Mutating a nanobody against a DUF3107 protein

The target was a DUF3107 domain-containing protein from Corynebacterium.

Target sequence: MQIKIGFTHNTRELQITSEKTQDEVLDQVRSFLADTNPAGTLELEGLKGTRHIVLREHVAYVEVGSASQGTVGFL

Starting nanobody, numbered sequentially along the chain: QVQLQQSGGGLVQAGGSLRLSCAASGRTSSIYAMGWFRQAPGKEREFVGGINRSNGRTTYADSVRGRFTISRDDAKATVYLQMNSLKPEDTAVYYCATREITSVGGLVSSKRIWGQGTQVTVSS

Co-folded model of the target and the binder:
Amino acid sequence: MQIKIGFTHNTRELQITSEKTQDEVLDQVRSFLADTNPAGTLELEGLKGTRHIVLREHVAYVEVGSASQGTVGFL
Amino acid sequence: QVQLQQSGGGLVQAGGSLRLSCAASGRTSSIYAMGWFRQAPGKEREFVGGINRSNGRTTYADSVRGRFTISRDDAKATVYLQMNSLKPEDTAVYYCATREITSVGGLVSSKRIWGQGTQVTVSS
């Protein structure tokens, strides 16, 4: 399952292959993005035990899941 | 859309107190947290404190802990910043802020919403 993270000041995305379910990741991401404290971080595990850490204040969006869920068309 | 309207700033002597207000309007059901930031002349904007809407938990920057208190009135969709024991170093434009979360399918995004800013000046 693929996770894509877009940043507020960077056009390149961080792409992570996760073994977690879509629902698990979505719950984590929603809780993370809801807080106003800019110092907060999100840690996601990728393949082979890799870890990715991002700052809340840098994240613009997170796309989680498969093509079957589709992106709703406000882009 | 969410809009934030601020009030309550002004000039106060060192050691004094001031209370700022931030009233939210529009789609307030999409607000999960409210925060306060400040920006002094020539400095970067810094986080002052925040409140989680669901459980009321507050957090504060070290520079204001023990002097500033955040509270809320959910019926009015308003948060307050009570500033006590004010110092000249607290002089800044104060902003309230929130994040509006949009979640559609697998895409989750947030939009930071700012109030208009309120000048607070602390004279010695």

All structures and binding outcomes here came from prediction, and none was measured.

The first variant, Gly106Glu, was predicted to bind worse than the starting nanobody, which remained the template, the best design so far. In the binder's CDR3, Gly106 had formed a backbone-to-backbone hydrogen bond with Val64 on a target strand. The variant gave no reliable pose. Glutamate may have been too large there, or repelled by the target's nearby Glu63.

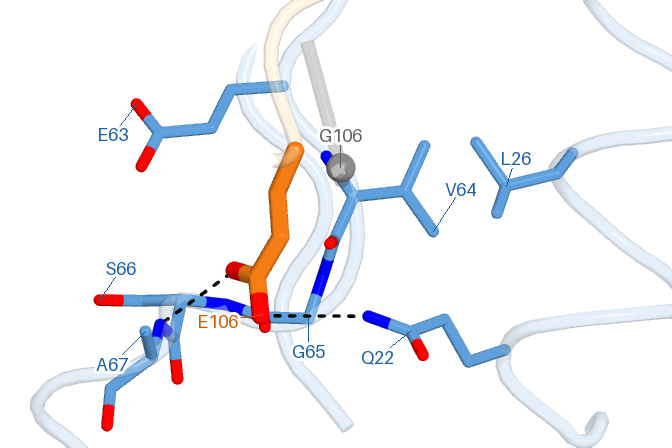
Gly106Glu is shown near target Glu63 and Val64, with the old side chain gray, the new one orange and target residues blue. Throughout, dashed lines are the polar contacts of just the one model drawn; the discussion ignores those that don't recur across predictions.

Thr98Ile + Val108Ala was expected to reduce affinity. Binder Thr98 had only grazed target Thr36, whereas Val108 had lain against Val29, Arg30 and Leu33 of the target's helix while hydrogen bonding, backbone to backbone, with its Val62. The complex could no longer be modelled with confidence. Shrinking valine to alanine plausibly removed useful hydrophobic contact, although the mutations were not tested separately.

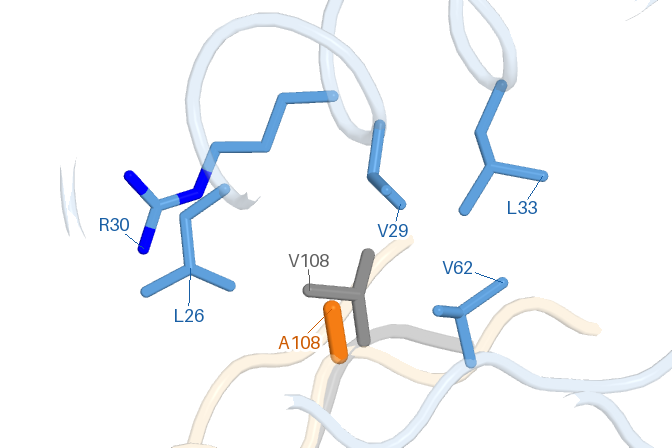
Val108Ala is shown with target Val29, Arg30, Leu33 and Val62.

Arg99Asp + Gly106Leu was also predicted to impair binding. In CDR3, Arg99 had made only glancing contacts with target Leu33, Ala34, Asp35, Arg56, Glu57 and Val59. The variant reversed its charge near acidic residues and added bulk where Gly106 had met the target's strand. Either could have been harmful, and no dependable pose emerged to distinguish them.

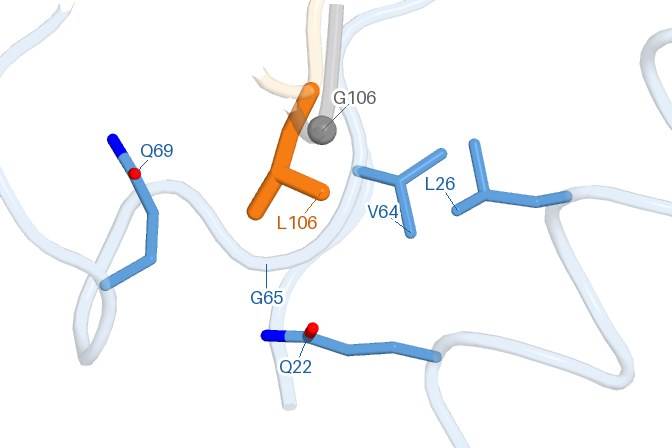
Gly106Leu is shown near target Gln22, Leu26 and Val64.

Arg99Asn alone was predicted to bind far better and became the template. Where arginine had brushed many residues, asparagine hydrogen bonded to the backbone of target Leu33 and Asp35 and rested against Ala34. This is where the target's helix runs into a loop, and helix ends often expose backbone groups that a short, neutral amide can satisfy. That fit probably outweighed the loss of packing between binder Phe37 and target Pro38, and between binder Val108 and target Arg30.

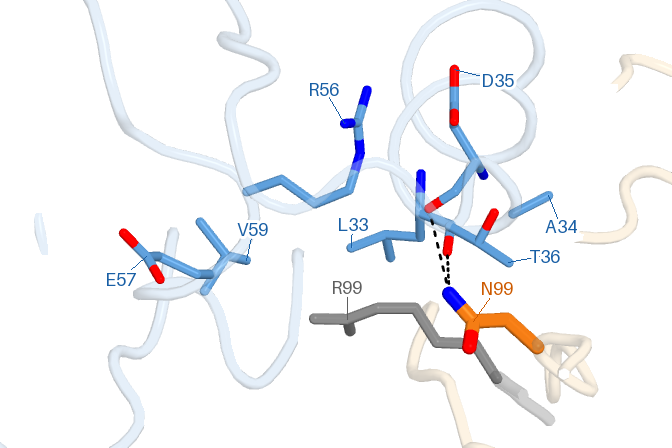
Arg99Asn is shown with target Leu33, Ala34, Asp35 and Thr36.

With Ile101Phe + Val108Leu, predicted binding became much worse. These CDR3 residues had both faced the target's helix, Ile101 at Leu33 and Ala34, and Val108 at Val29 and Leu33. Both replacements were hydrophobic but larger, and the variant had no convincing pose. Crowding was a possible cause, but it could not be assigned to either mutation.

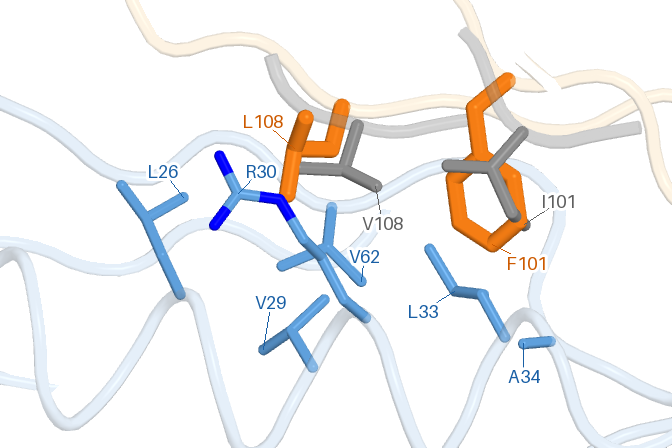
Ile101Phe + Val108Leu is shown against target Val29, Leu33, Ala34 and Val62.

Asn99Leu + Ser109Asp was expected to reduce affinity sharply, and its placement on the target was uncertain. Leucine resembles asparagine in size, but its side chain cannot make the hydrogen bonds that Asn99 had made to the target's backbone. Binder Ser109 had lightly touched target Leu33, Ala60 and Tyr61, so aspartate may also have put a charge in a largely nonpolar spot.

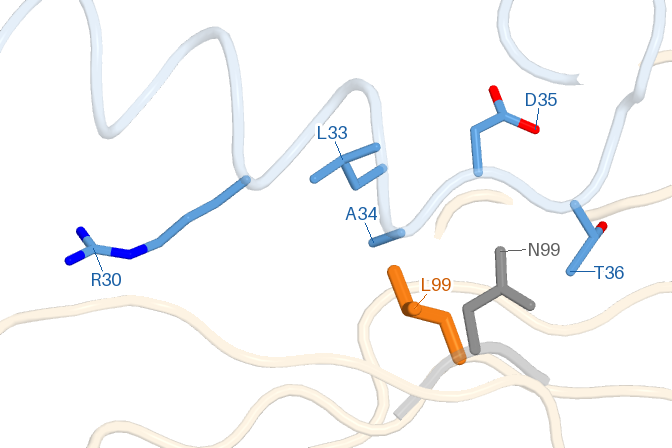
Asn99Leu, with the variant laid onto the earlier design's pose, is shown near target Leu33, Ala34 and Asp35.

Tyr32Arg + Ser110Gly was predicted to improve binding, and both mutations entered the template. In CDR1, Tyr32 had leaned on target Ala34. Arginine kept that contact and extended to target Arg30, which binder Val108 also touched again. In CDR3, position 110 went from faint contact with target Leu33 and Ala60 to faint contact with Ala60 alone. Added packing or a more flexible loop might have helped, but the contacts did not clearly explain the gain, especially as the two arginines brought like charges together.

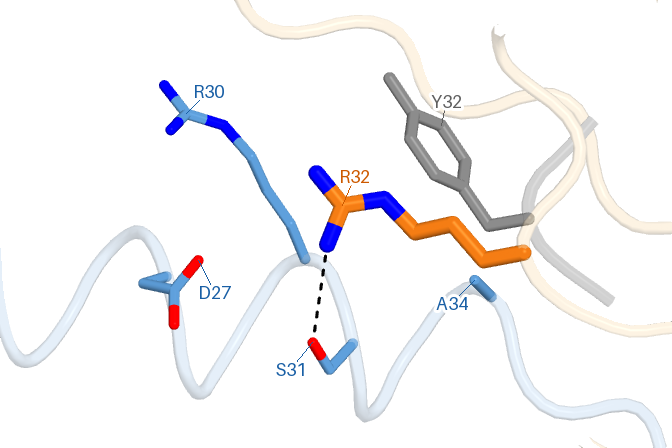
Tyr32Arg is shown with target Asp27, Arg30 and Ala34.

Gly50Tyr + Gly106Ser was predicted to bind far worse. Gly50, in the binder's CDR2, had sat just within reach of target Thr36, and Gly106 had bonded to the backbone of target Val64. No trustworthy pose was found. Tyrosine was much the larger addition and may have obstructed the target's loop, though this pair alone could not establish that.

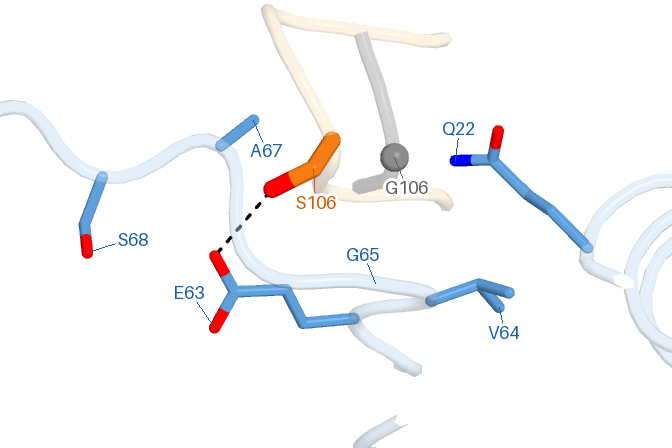
Gly106Ser is shown near target Glu63, Val64 and Gly65.

For Ala97Ser + Gly106Leu, the prediction was a large loss of affinity. Binder Ser97 grazed target Thr36 just as alanine had. Leu106 kept the backbone bond to target Val64 and added packing against Val64 and Gly65, while binder Phe37 regained target Pro38. However, target Arg30 lost its hydrogen bond from binder Ser103 and its contact with Val108. The added bulk may have shifted CDR3 away from the helix, so that new contacts came at the expense of existing ones.

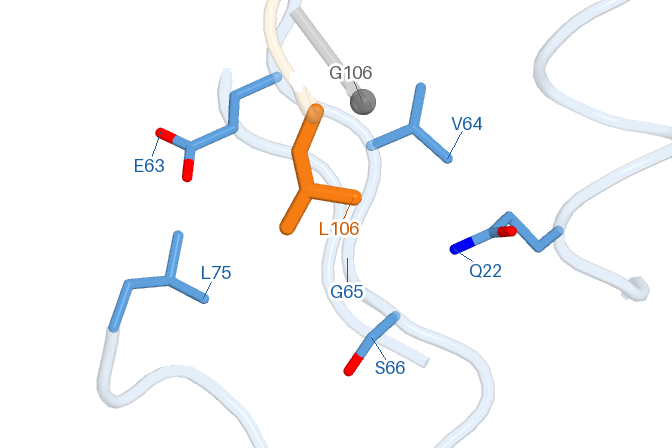
Gly106Leu is shown with target Glu63, Val64 and Gly65.

Asn99Phe + Leu107Arg was expected to impair binding severely. Phe99 gave up the hydrogen bonds to the target's backbone and lay against its Leu33, Arg56 and Val59. In CDR3, Leu107 had covered target Tyr61 and Glu63, but arginine touched only Glu63. The whole pose shifted, making new contacts with target Gln22, Leu26 and Ala34 while breaking those of binder Ile101 with Ala34, Ser103 with Arg30 and Gly106 with Val64. This suggested that Asn99 had helped hold the binder in position.

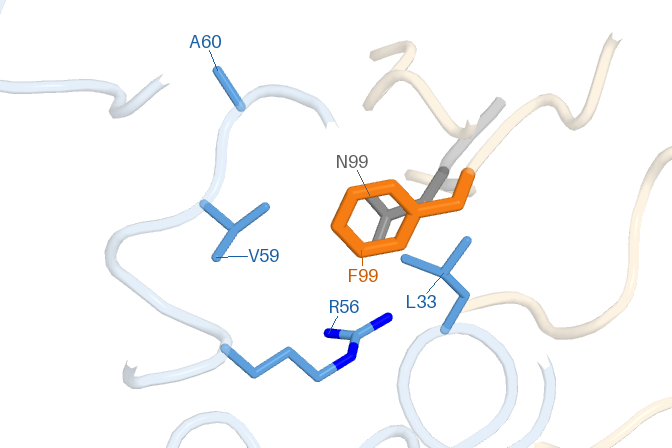
Asn99Phe, with the old binder laid onto the new pose, is shown near target Leu33, Arg56 and Val59.

Gly35His + Arg112Ala was likewise predicted to bind much worse, leaving no well-defined complex. The backbone of Gly35, in the binder's CDR1, had hydrogen bonded to target Thr36, which Arg112 in CDR3 had only skimmed. Histidine may have filled the space that Thr36 needed, although losing the arginine could also have mattered.

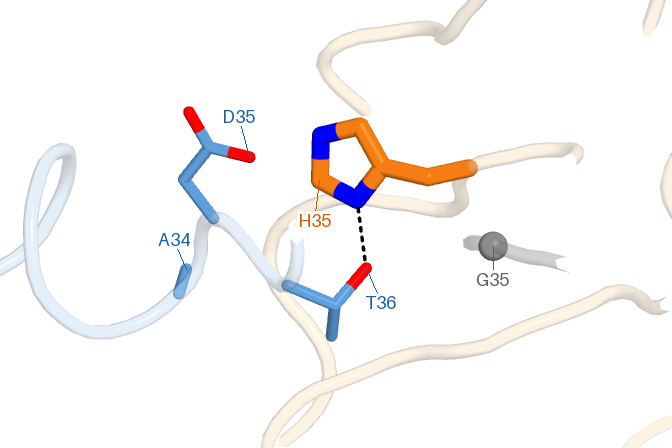
Gly35His is shown near target Ala34, Asp35 and Thr36.

Asn99His + Leu107Arg was expected to reduce affinity. Locally it looked reasonable: His99 hydrogen bonded to the backbone of target Leu33, Ala34 and Asp35, and Arg107 formed salt bridges with target Glu13 and Glu63 while still packing on Tyr61 and Glu63. Yet binder Ser103 and Val108 lost target Arg30, and Gly106 lost its bond to Val64. The larger histidine may have seated CDR3 less well, but the cause was not isolated.

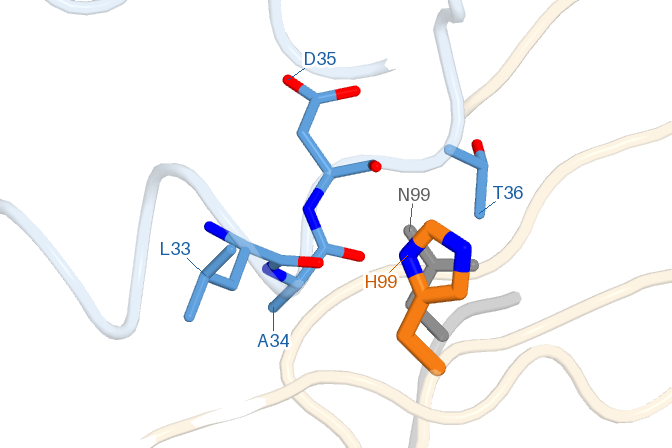
Asn99His is shown with target Leu33, Ala34 and Asp35.

Ser103Thr + Leu107Trp was predicted to bind considerably worse. In CDR3, Thr103 preserved serine's hydrogen bond to target Arg30. Trp107 covered target Tyr61 and Glu63 as leucine had, and added a hydrogen bond to Glu63. Only the packing of binder Val108 against Arg30 disappeared, so the contacts did little to explain so large a predicted drop.

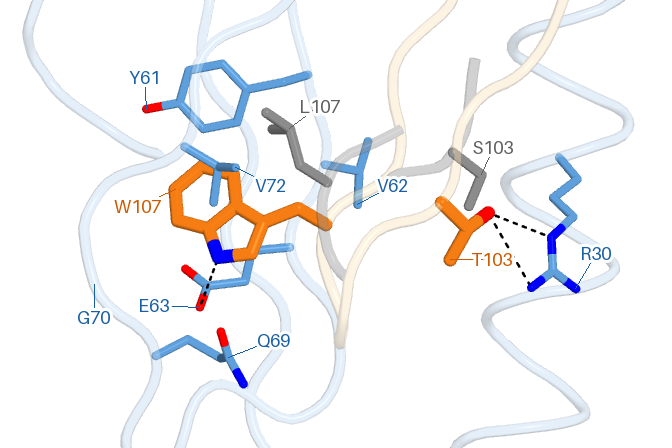
Ser103Thr + Leu107Trp is shown with target Arg30, Tyr61 and Glu63.

Leu107Arg + Val108Leu was expected to enhance affinity and became the template. Arg107 stayed against target Tyr61 and formed salt bridges with Glu13 and Glu63, matching an acidic patch as leucine could not. Leu108 kept the backbone bond to target Val62 but lost valine's packing on the helix. Binder Ile101 gained contact with target Arg30, while Ser103 and Gly106 lost their hydrogen bonds. The salt bridges were a plausible source of the gain, though neither mutation was tested alone. Each had appeared in an unfavorable pair, which showed how a partner can obscure a mutation's value.

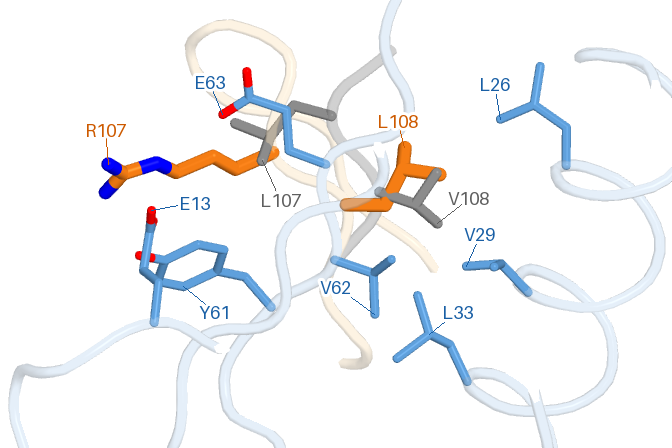
Leu107Arg + Val108Leu is shown with target Glu13, Tyr61, Val62 and Glu63.

Gly50Ser + Leu108Tyr left predicted binding about the same and was not adopted. Binder Gly50 had lacked steady contact in this template, and serine only brushed target Thr36 and Asn37. Tyr108 retained the backbone bond to target Val62 and reached Leu26. Binder Gly106 recovered its bond to target Val64, and Arg107 packed against Glu63. Both mutated sites apparently had some room, but filling it brought no net benefit.

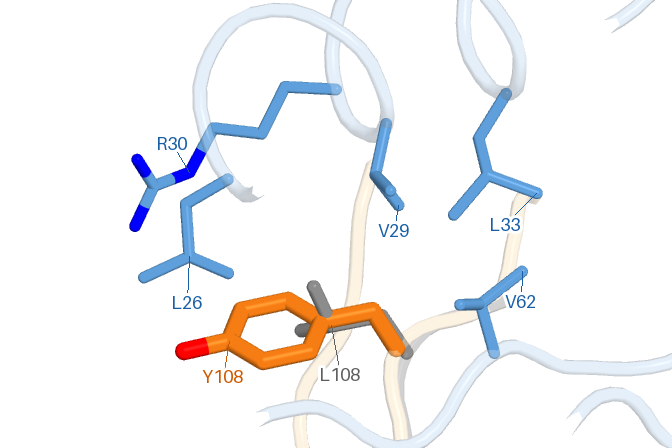
Leu108Tyr is shown with target Leu26, Leu33 and Val62.

Arg107Phe + Gly110Ala was predicted to impair binding. Phe107 lay against target Tyr61 and Glu63 but could form no salt bridges. Ala110 firmed up glycine's slight contact with target Leu33, and binder Leu108 gained Leu26 and Arg30. The extra packing apparently failed to replace the charge pairing, although removing a flexible glycine may also have carried a cost.

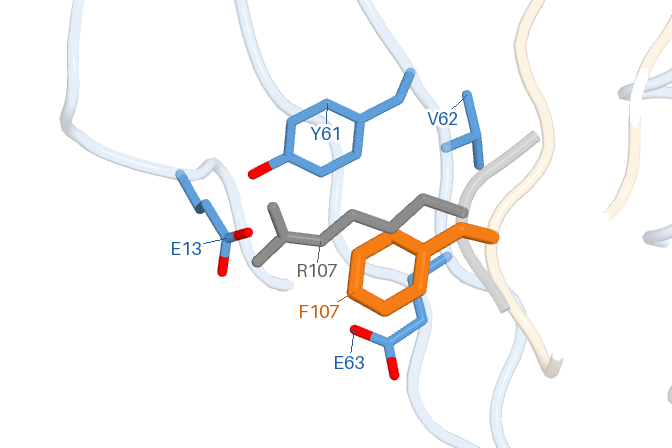
Arg107Phe is shown with target Glu13, Tyr61 and Glu63.

Gly106Ser alone was expected to leave affinity essentially unchanged, so the template stayed. Glycine had by then only skimmed target Val62, Glu63 and Val64. Serine restored the backbone bond to Val64, and binder Arg107 gained packing on Glu63. A small side chain was thus tolerated here, which pointed toward tyrosine as the problem in Gly50Tyr + Gly106Ser, although that variant had used an earlier template.

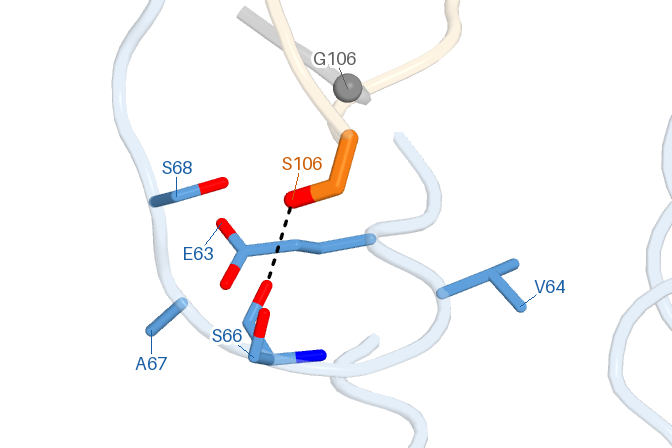
Gly106Ser, with the old binder laid onto the new pose, is shown near target Glu63, Val64 and Ser66.

The best design overall carried Tyr32Arg + Arg99Asn + Leu107Arg + Val108Leu + Ser110Gly. It had a confidently modelled interface and was predicted to bind far better than the starting nanobody.

Final sequence: QVQLQQSGGGLVQAGGSLRLSCAASGRTSSIRAMGWFRQAPGKEREFVGGINRSNGRTTYADSVRGRFTISRDDAKATVYLQMNSLKPEDTAVYYCATNEITSVGGRLSGKRIWGQGTQVTVSS

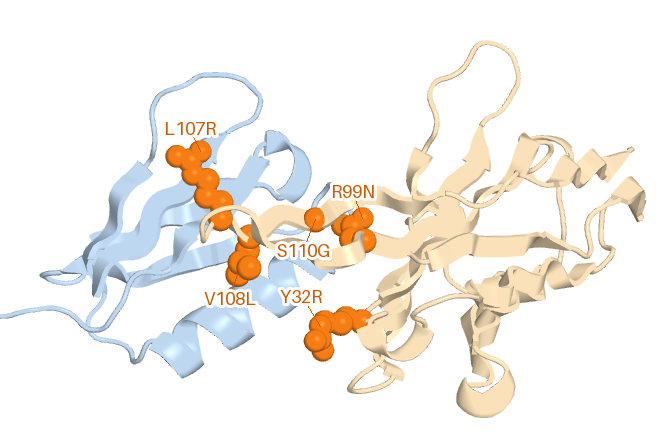
The final complex is shown with the target pale blue, the binder pale orange and side chains that differ from the start as orange spheres.

For this target, the predictions favored above all a short, neutral hydrogen-bonding side chain at binder position 99, where asparagine met the backbone of target Leu33 and Asp35. They also favored, together with Leu108, an arginine at 107 that could lie on target Tyr61 and pair with Glu13 and Glu63. Position 108 supplied a backbone bond to target Val62, with leucine or tyrosine both acceptable. Around these, binder Ile101 and Arg32 packed against the target's helix, Ser109 against Tyr61, and framework Phe37 and Phe47 against the loop from Thr36 to Pro38.

The predictions favored keeping binder positions 35, 50, 106 and 110 small. They disfavored glutamate at 106 and, on evidence from paired mutations, bulk at 35, 50 or 106, other residues in place of Asn99, aromatic rings at 101 or 107, alanine at 108 and aspartate at 109. Well-matched hydrogen bonds and charges appeared to count for more than simply adding contact.